A binder for this site on UPF0102 protein CGSHiGG_01960, from Haemophilus influenzae, faces a mixed chemical problem. Leucines and aromatic rings lie alongside acidic side chains and exposed backbone, so the binder has to cover nonpolar surface while replacing the hydrogen bonds that nearby polar groups would otherwise make with water. All structures and outcomes here are computed, and none has been measured.

The target sequence is: MFSLKRQQGASFEHQARLFLESKGLTFIAANQNFKCGELDLIMNDKETIVFVEVRQRSHSAYGSAIESVDWRKQQKWLDAANLWLAKQNMSLEDANCRFDLIAFGKTPQDIQWIPNFLD

The starting design, a 69-residue minibinder, is: DFFREFGLSGMSEENQRAFLAEVAARLRADGRVSYIEFTAAFERYAAGQEPRNALRFYRLVRRYLRERQ

The two are predicted to dock like this:
Amino acid sequence: MFSLKRQQGASFEHQARLFLESKGLTFIAANQNFKCGELDLIMNDKETIVFVEVRQRSHSAYGSAIESVDWRKQQKWLDAANLWLAKQNMSLEDANCRFDLIAFGKTPQDIQWIPNFLD
Amino acid sequence: DFFREFGLSGMSEENQRAFLAEVAARLRADGRVSYIEFTAAFERYAAGQEPRNALRFYRLVRRYLRERQ
Repeated sequence: MFSLKRQQGASFEHQARLFLESKGLTFIAANQNFKCGELDLIMNDKETIVFVEVRQRSHSAYGSAIESVDWRKQQKWLDAANLWLAKQNMSLEDANCRFDLIAFGKTPQDIQWIPNFLD
Repeated sequence: DFFREFGLSGMSEENQRAFLAEVAARLRADGRVSYIEFTAAFERYAAGQEPRNALRFYRLVRRYLRERQ
């Protein structure tokens, strides 16, 4: 598979990947889709699998764009992660994993990374 | 207890105890419990209640029960 960056742009998911790589994380997969939910980006941080949600902050709700995710959305994210882990012969209970948020503002430079967002 | 912290004050004390007992019965020696079994147990006793933070609740219940083994 050959990917052209055109960018226009580069999706926020691709920009999140580059940002996390600059922080020392390595790429595993992106855009994994299941009936129960989807996984935007999956990275590796040493021995930890990191499931990354990527979103753009709403202007009118700058602080609340980082608001906690309701239980149904959290369940979909956890269920999708568990299904992806099962394909790797792992599980949520046994894997060393965490869930991070990356939120973009209006520009790619306006980025906020919240490790362990579901903690 | 911590049930109020997670928005679960709609669970009776009886259901809270039954839920914790069921999870405790499935707790492994390493202090872990299957996420699927945890969720199934919760749904049996929660009466449609939903925790504010599902992953944190799951991990906190595991730790709470492990510390009381």

In the starting model, binder residues E50, P51 and A54 gather around the target's W71, while the binder's Y35 and L55 both rest against target L78. The binder's R28 and R32 form salt bridges with target D94, and its R59 forms one with target D119. Each variant is made from the best design so far, the current lead, and judged against it.

The first change is N53->S, in a binder loop where the asparagine hydrogen bonds to the backbone of target L118. This variant is predicted to leave the binder better able to bind the target, and it becomes the current lead. The serine only grazes the target's Q74 and L118, so direct contacts do not explain the gain. A smaller residue may suit the turn into the binder's helix 4.

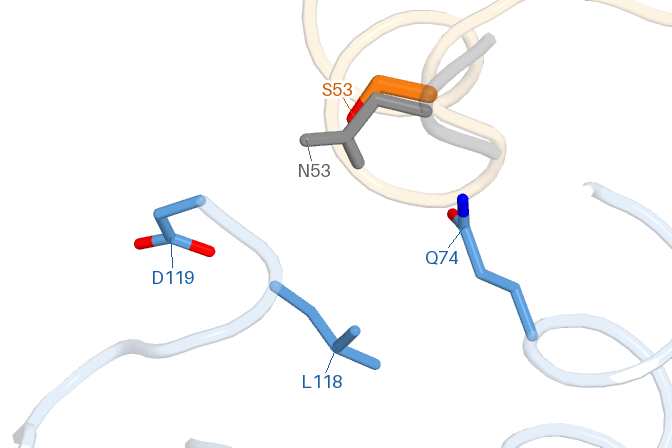
N53->S near target Q74, L118 and D119, with the old side chain in gray, the new one in orange and target residues in blue. Dashes in these pictures mark polar contacts in a single prediction; the description keeps to bonds found in a majority of the models.

R32->N alters a loop arginine that hydrogen bonds to the backbone of target E93. The computed effect on binding is a reduction, so the lead keeps R32. Asparagine scarcely reaches E93, and the binder also loses the bridge from R28 to target D94 and a hydrogen bond from Y35 to target E93. New contacts through the binder's E43, R59 and R62 apparently do not compensate. Arginine's reach probably helps hold this loop against the acidic edge of the site.

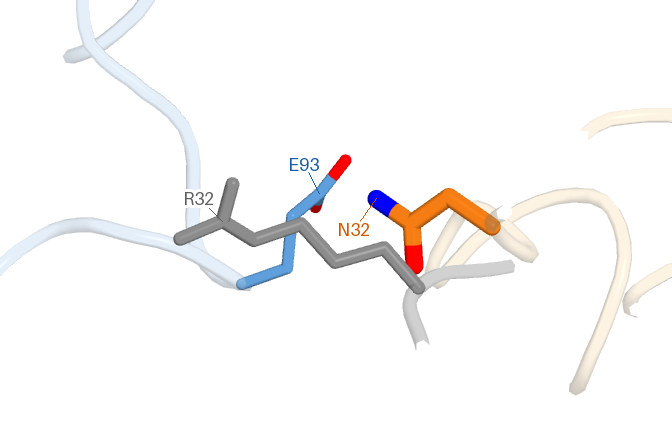
R32->N beside target E93, with the old binder laid onto the new pose.

E50->R reverses the charge of a loop residue that lies against target W71. Introducing it sharply decreases predicted affinity, and the change is dropped. The variant cannot be placed reliably on the target, so its contacts are unknown. One plausible cause is repulsion from the target's R72, which pairs with the glutamate in the starting model.

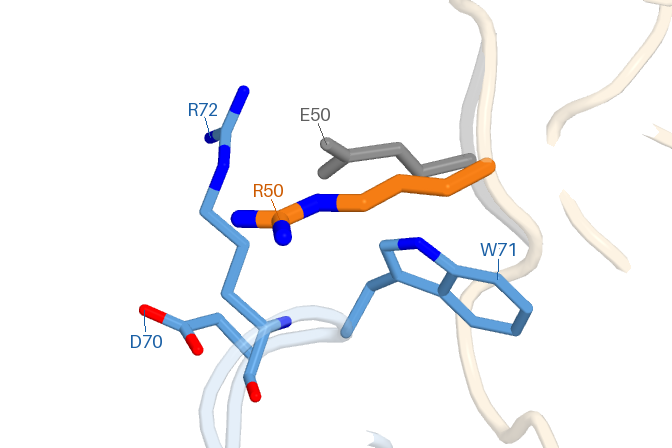
E50->R near target D70, W71 and R72, with the variant laid onto the earlier design's pose.

In the binder's helix 4, R62->H replaces an arginine that just brushes target E93. The variant is expected to bind less well and is set aside. Histidine makes no lasting contact with the target, and the backbone hydrogen bond between binder Y35 and target E93 disappears. A long, positive side chain may serve this acidic neighborhood better than a short, mostly neutral ring.

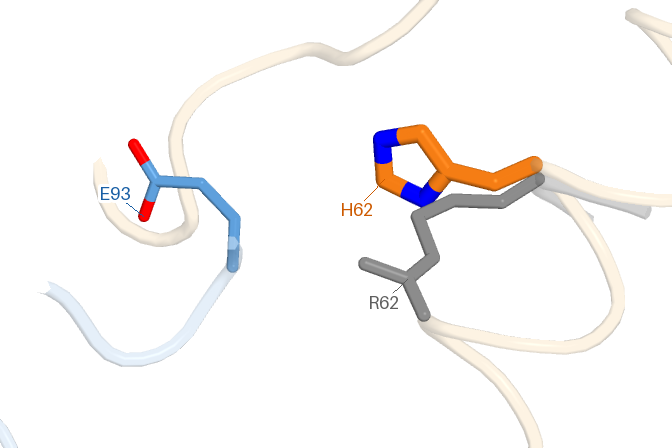
R62->H beside target E93.

Y58->H, on the same helix, changes another residue in only light contact with target E93. The modelled effect is a large reduction in binding, and the tyrosine stays. No dependable bound arrangement emerges, and so faint a contact does not explain the loss. The tyrosine may instead support the binder's own packing.

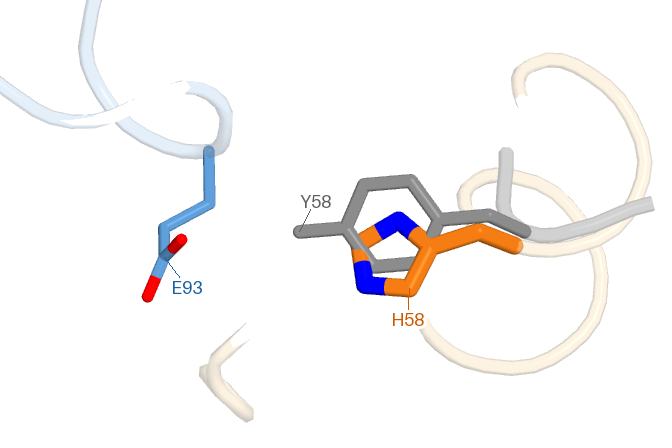
Y58->H beside target E93.

V33->Y puts a large ring at a loop position where valine skims target E93. This lowers predicted affinity, so the current lead stands. The variant's position on the target is uncertain, leaving no contacts to interpret. Possibly the added bulk disturbs the binder loop that carries R32.

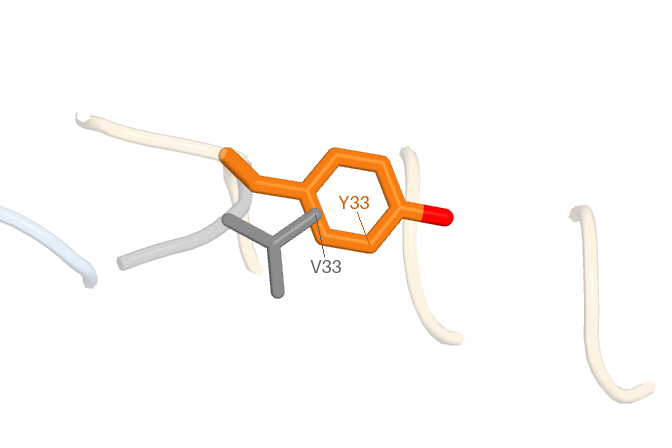
V33->Y with the variant laid onto the earlier design's pose and no target residue close enough to draw.

E50->Y returns to the loop glutamate that rests on target W71. The variant is predicted to be about as able to bind as the current lead, which retains E50. Tyrosine lies against W71 too. Taken with the arginine variant, this suggests that a negative charge is dispensable here, whereas a positive one is poorly tolerated near target R72.

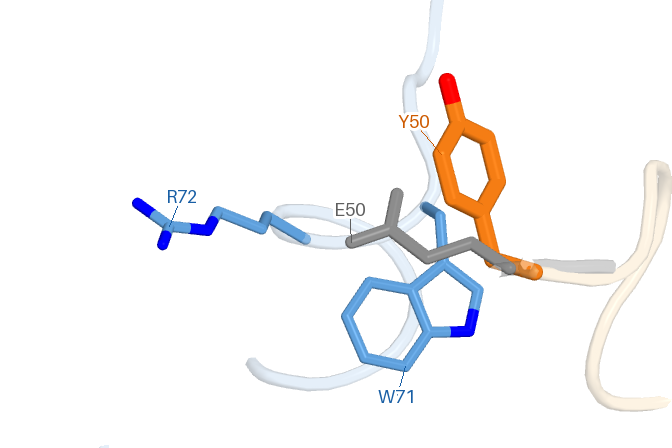
E50->Y beside target W71 and R72.

L55->W enlarges a helix 4 residue that sits against the target's L78, F99 and L118. The computed effect on binding is an improvement, and the change joins N53->S in the current lead. Tryptophan keeps those partners and also reaches the target's L92 and C97. Its broad double ring probably covers this hydrophobic patch more fully, shielding more nonpolar surface from water.

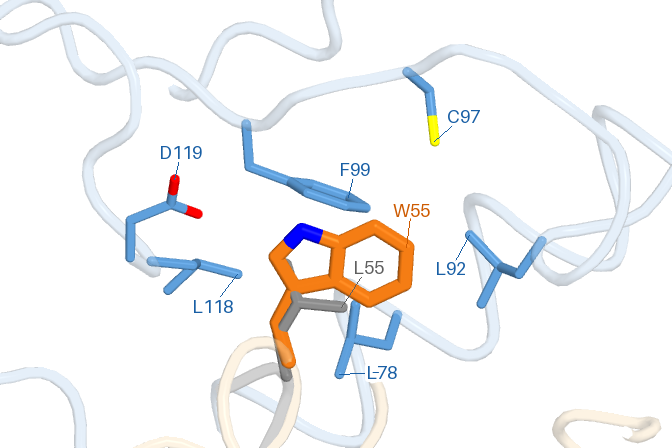
L55->W among target L78, L92, C97, F99, L118 and D119.

One helical turn along, R59->F exchanges the arginine that bridges to target D119 for a nonpolar ring. Introducing it decreases predicted affinity, and it is not kept. Phenylalanine settles against the target's L92 and E93, and the binder shifts, bringing its Y35 to target W71 and R72. Binder R28 loses its bridge to target D94, and binder R32 its hydrogen bond to the target's E93 backbone. The charge pair at position 59 may therefore help align the whole interface.

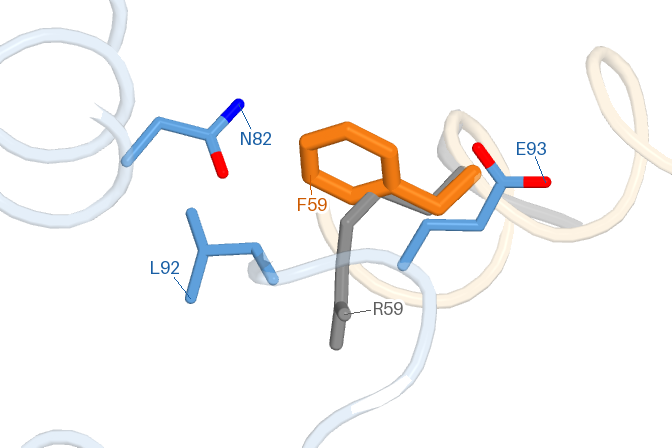
R59->F near target N82, L92 and E93, with the old binder laid onto the new pose.

W55->Y substitutes another aromatic residue for the tryptophan spanning target L78, L92, C97, F99 and L118. This variant is expected to leave the binder less able to bind, so W55 remains. Tyrosine misses L92 and C97, and the hydrogen bond that binder S53 makes to the target's L118 backbone in the current lead is also lost. A single ring seems to cover too little of the patch.

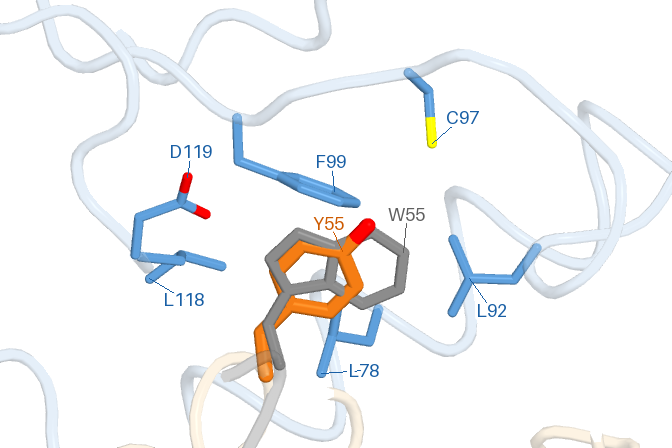
W55->Y among target L78, L92, C97, F99, L118 and D119.

R62->Y revisits a helix 4 arginine that now hydrogen bonds to the backbone of target E93. Judged against the current lead, the predicted effect is a large reduction, and the change is discarded. The model yields no trustworthy placement for this variant. As with histidine, a ring may be unable to supply the reach and charge that arginine offers the target's acidic loop.

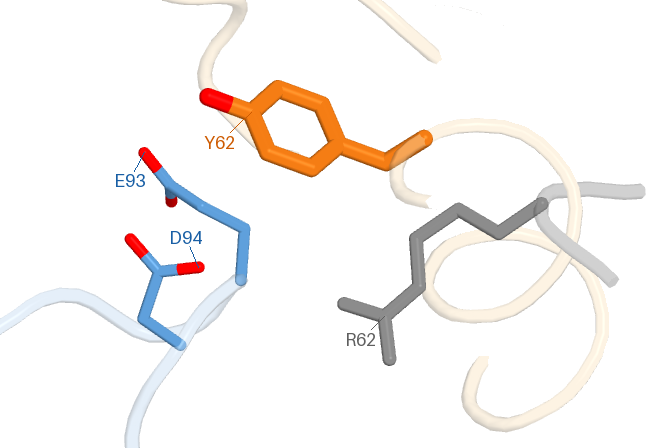
R62->Y beside target E93 and D94.

F6->L lies in the binder's helix 1, where phenylalanine has no persistent contact with the target. Introducing it increases computed affinity, and the current lead now carries N53->S/L55->W/F6->L. Leucine makes no steady contact either, but a hydrogen bond appears between the backbones of binder R56 and target L118. The benefit is presumably indirect, perhaps through altered internal packing that adjusts how helix 4 sits.

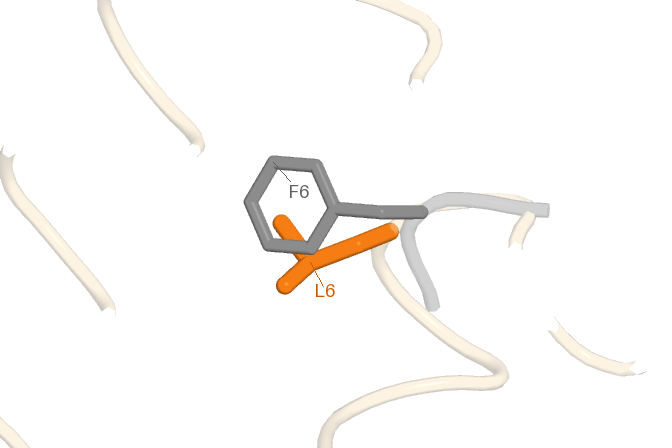
F6->L, with no target residue close enough to draw.

W55->Y is now made in this new background, where tryptophan still touches target L78, L92, C97, F99 and L118. The variant is again predicted to bind less well, and the lead is unchanged. This time tyrosine hydrogen bonds to the backbone of C97, although its packing is confined to L78, F99 and L118. A new hydrogen bond largely replaces one made with water, so it may not repay the lost nonpolar contact.

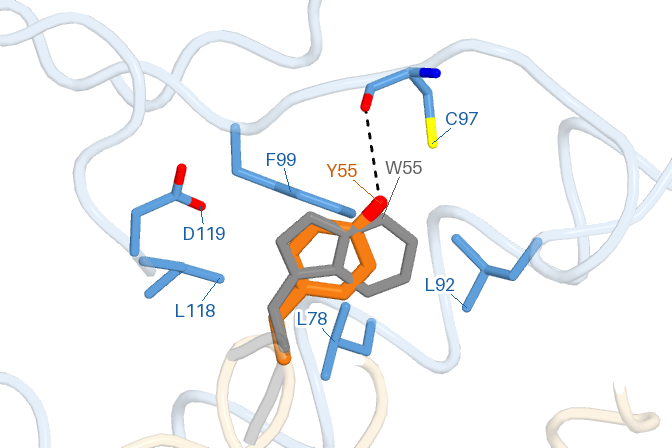
W55->Y in the binder carrying L6, among target L78, L92, C97, F99, L118 and D119.

I36->V removes one carbon from a helix 3 side chain that lightly touches target N82. The modelled effect on binding is roughly neutral, and I36 is retained. Valine makes the same glancing contact, suggesting that the extra carbon contributes little at this edge of the interface.

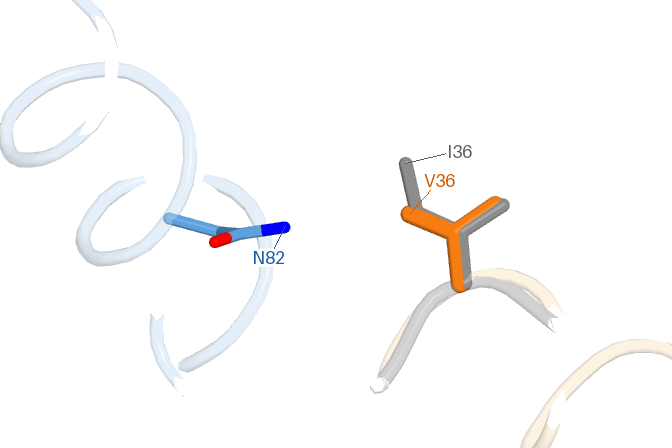
I36->V beside target N82.

R59->K changes the helix 4 arginine paired with target D119 to lysine. Introducing it leaves predicted affinity essentially unchanged, so the lead keeps arginine. Lysine forms the same salt bridge. Set beside the phenylalanine variant, this implies that a positive charge on a flexible chain matters more than arginine's particular shape.

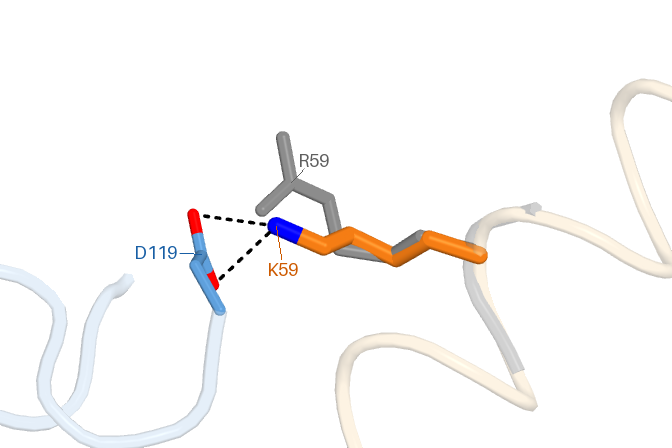
R59->K beside target D119.

W55->P places proline near the start of helix 4, where tryptophan contacts target L78, L92, C97, F99 and L118. The variant is expected to be far less able to bind and is dropped. It has no reliable bound model. Proline offers much less surface and lacks a backbone NH, so it probably leaves the patch uncovered and may also alter the local backbone.

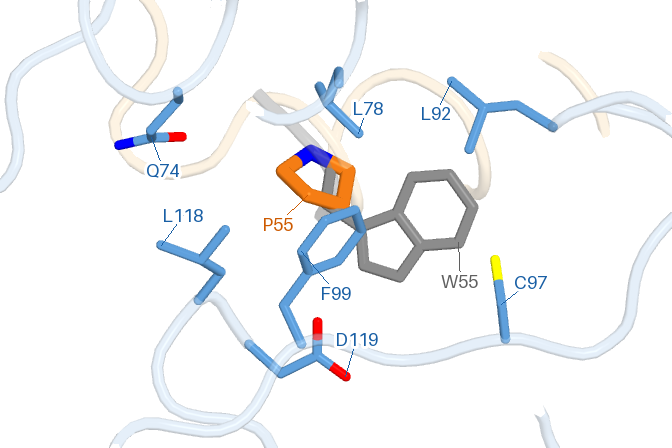
W55->P near target Q74, L78, L92, C97, F99, L118 and D119.

W55->L restores the starting residue in place of the tryptophan on that same hydrophobic patch. The computed effect is a large reduction in binding, and W55 stays. Leucine touches target L78, F99 and L118 but not L92 or C97. Although binder R59 gains a hydrogen bond to the target's C97 backbone, binder R32 and R56 lose theirs to the backbones of target D94 and L118, respectively. Filling the patch thus appears to support the polar contacts around it.

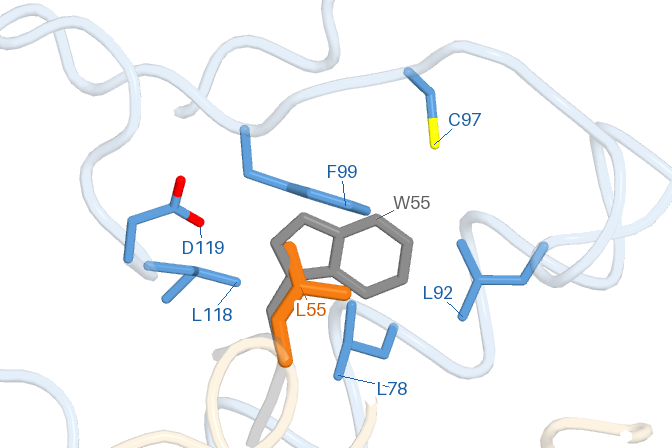
W55->L among target L78, L92, C97, F99, L118 and D119.

W55->F sets a plain phenyl ring where tryptophan meets target L78, L92, C97, F99 and L118. Introducing it decreases predicted affinity, so it is not adopted. Phenylalanine keeps all of these but C97, while binder R32 loses its hydrogen bond to the backbone of target D94. Aromatic character alone seems insufficient without tryptophan's size and shape.

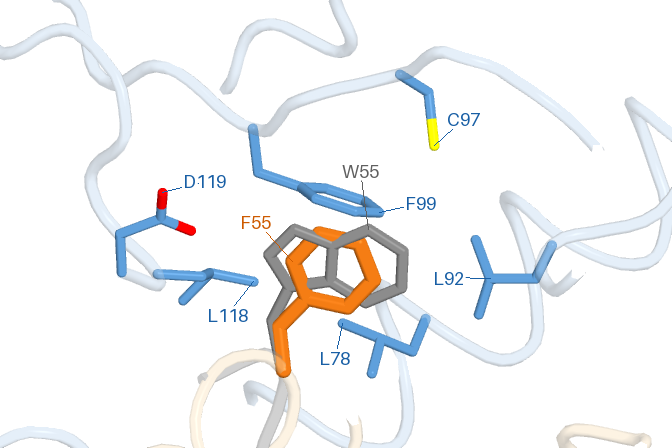
W55->F among target L78, L92, C97, F99, L118 and D119.

The best design overall is F6->L/N53->S/L55->W. It is predicted to bind far better than the starting design, and its interface is modelled with confidence.

Its sequence is: DFFRELGLSGMSEENQRAFLAEVAARLRADGRVSYIEFTAAFERYAAGQEPRSAWRFYRLVRRYLRERQ

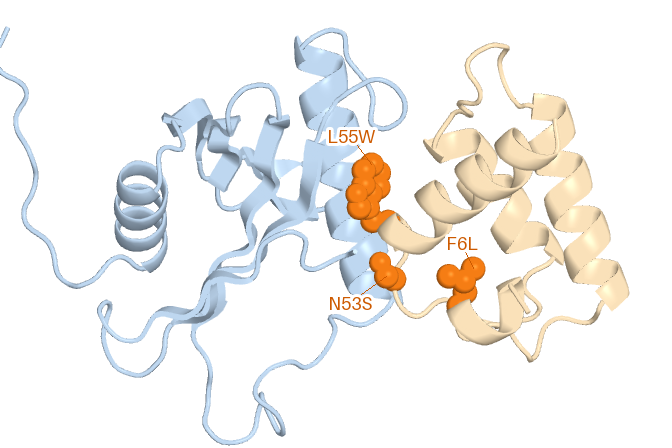
The whole final complex, with the target in pale blue, the binder in pale orange and the side chains of F6->L/N53->S/L55->W as orange spheres.

The predictions favor a binder that covers the target's L78, L92, C97, F99 and L118 with one broad hydrophobic side chain. Tryptophan at binder position 55 does better than phenylalanine, tyrosine, leucine or proline. Around it, binder Y35 lies on target L78 and L92 and hydrogen bonds to target Q75, while the binder's F42, E50, P51 and A54 surround target W71. Of these supporting positions only 50 is varied, and it accepts glutamate or tyrosine.

At the acidic rim, the predictions favor long, positive side chains: arginine at binder positions 32 and 62 near target E93 and D94, and arginine or lysine at 59 opposite target D119. They also prefer serine at binder position 53 and leucine at 6, and favor keeping the binder's V33 and Y58 despite their faint contacts, while position 36 takes isoleucine or valine. The changes to avoid, by these predictions, are shrinking the residue at 55, trading the rim arginines for neutral side chains, and placing arginine at 50 beside the target's own R72.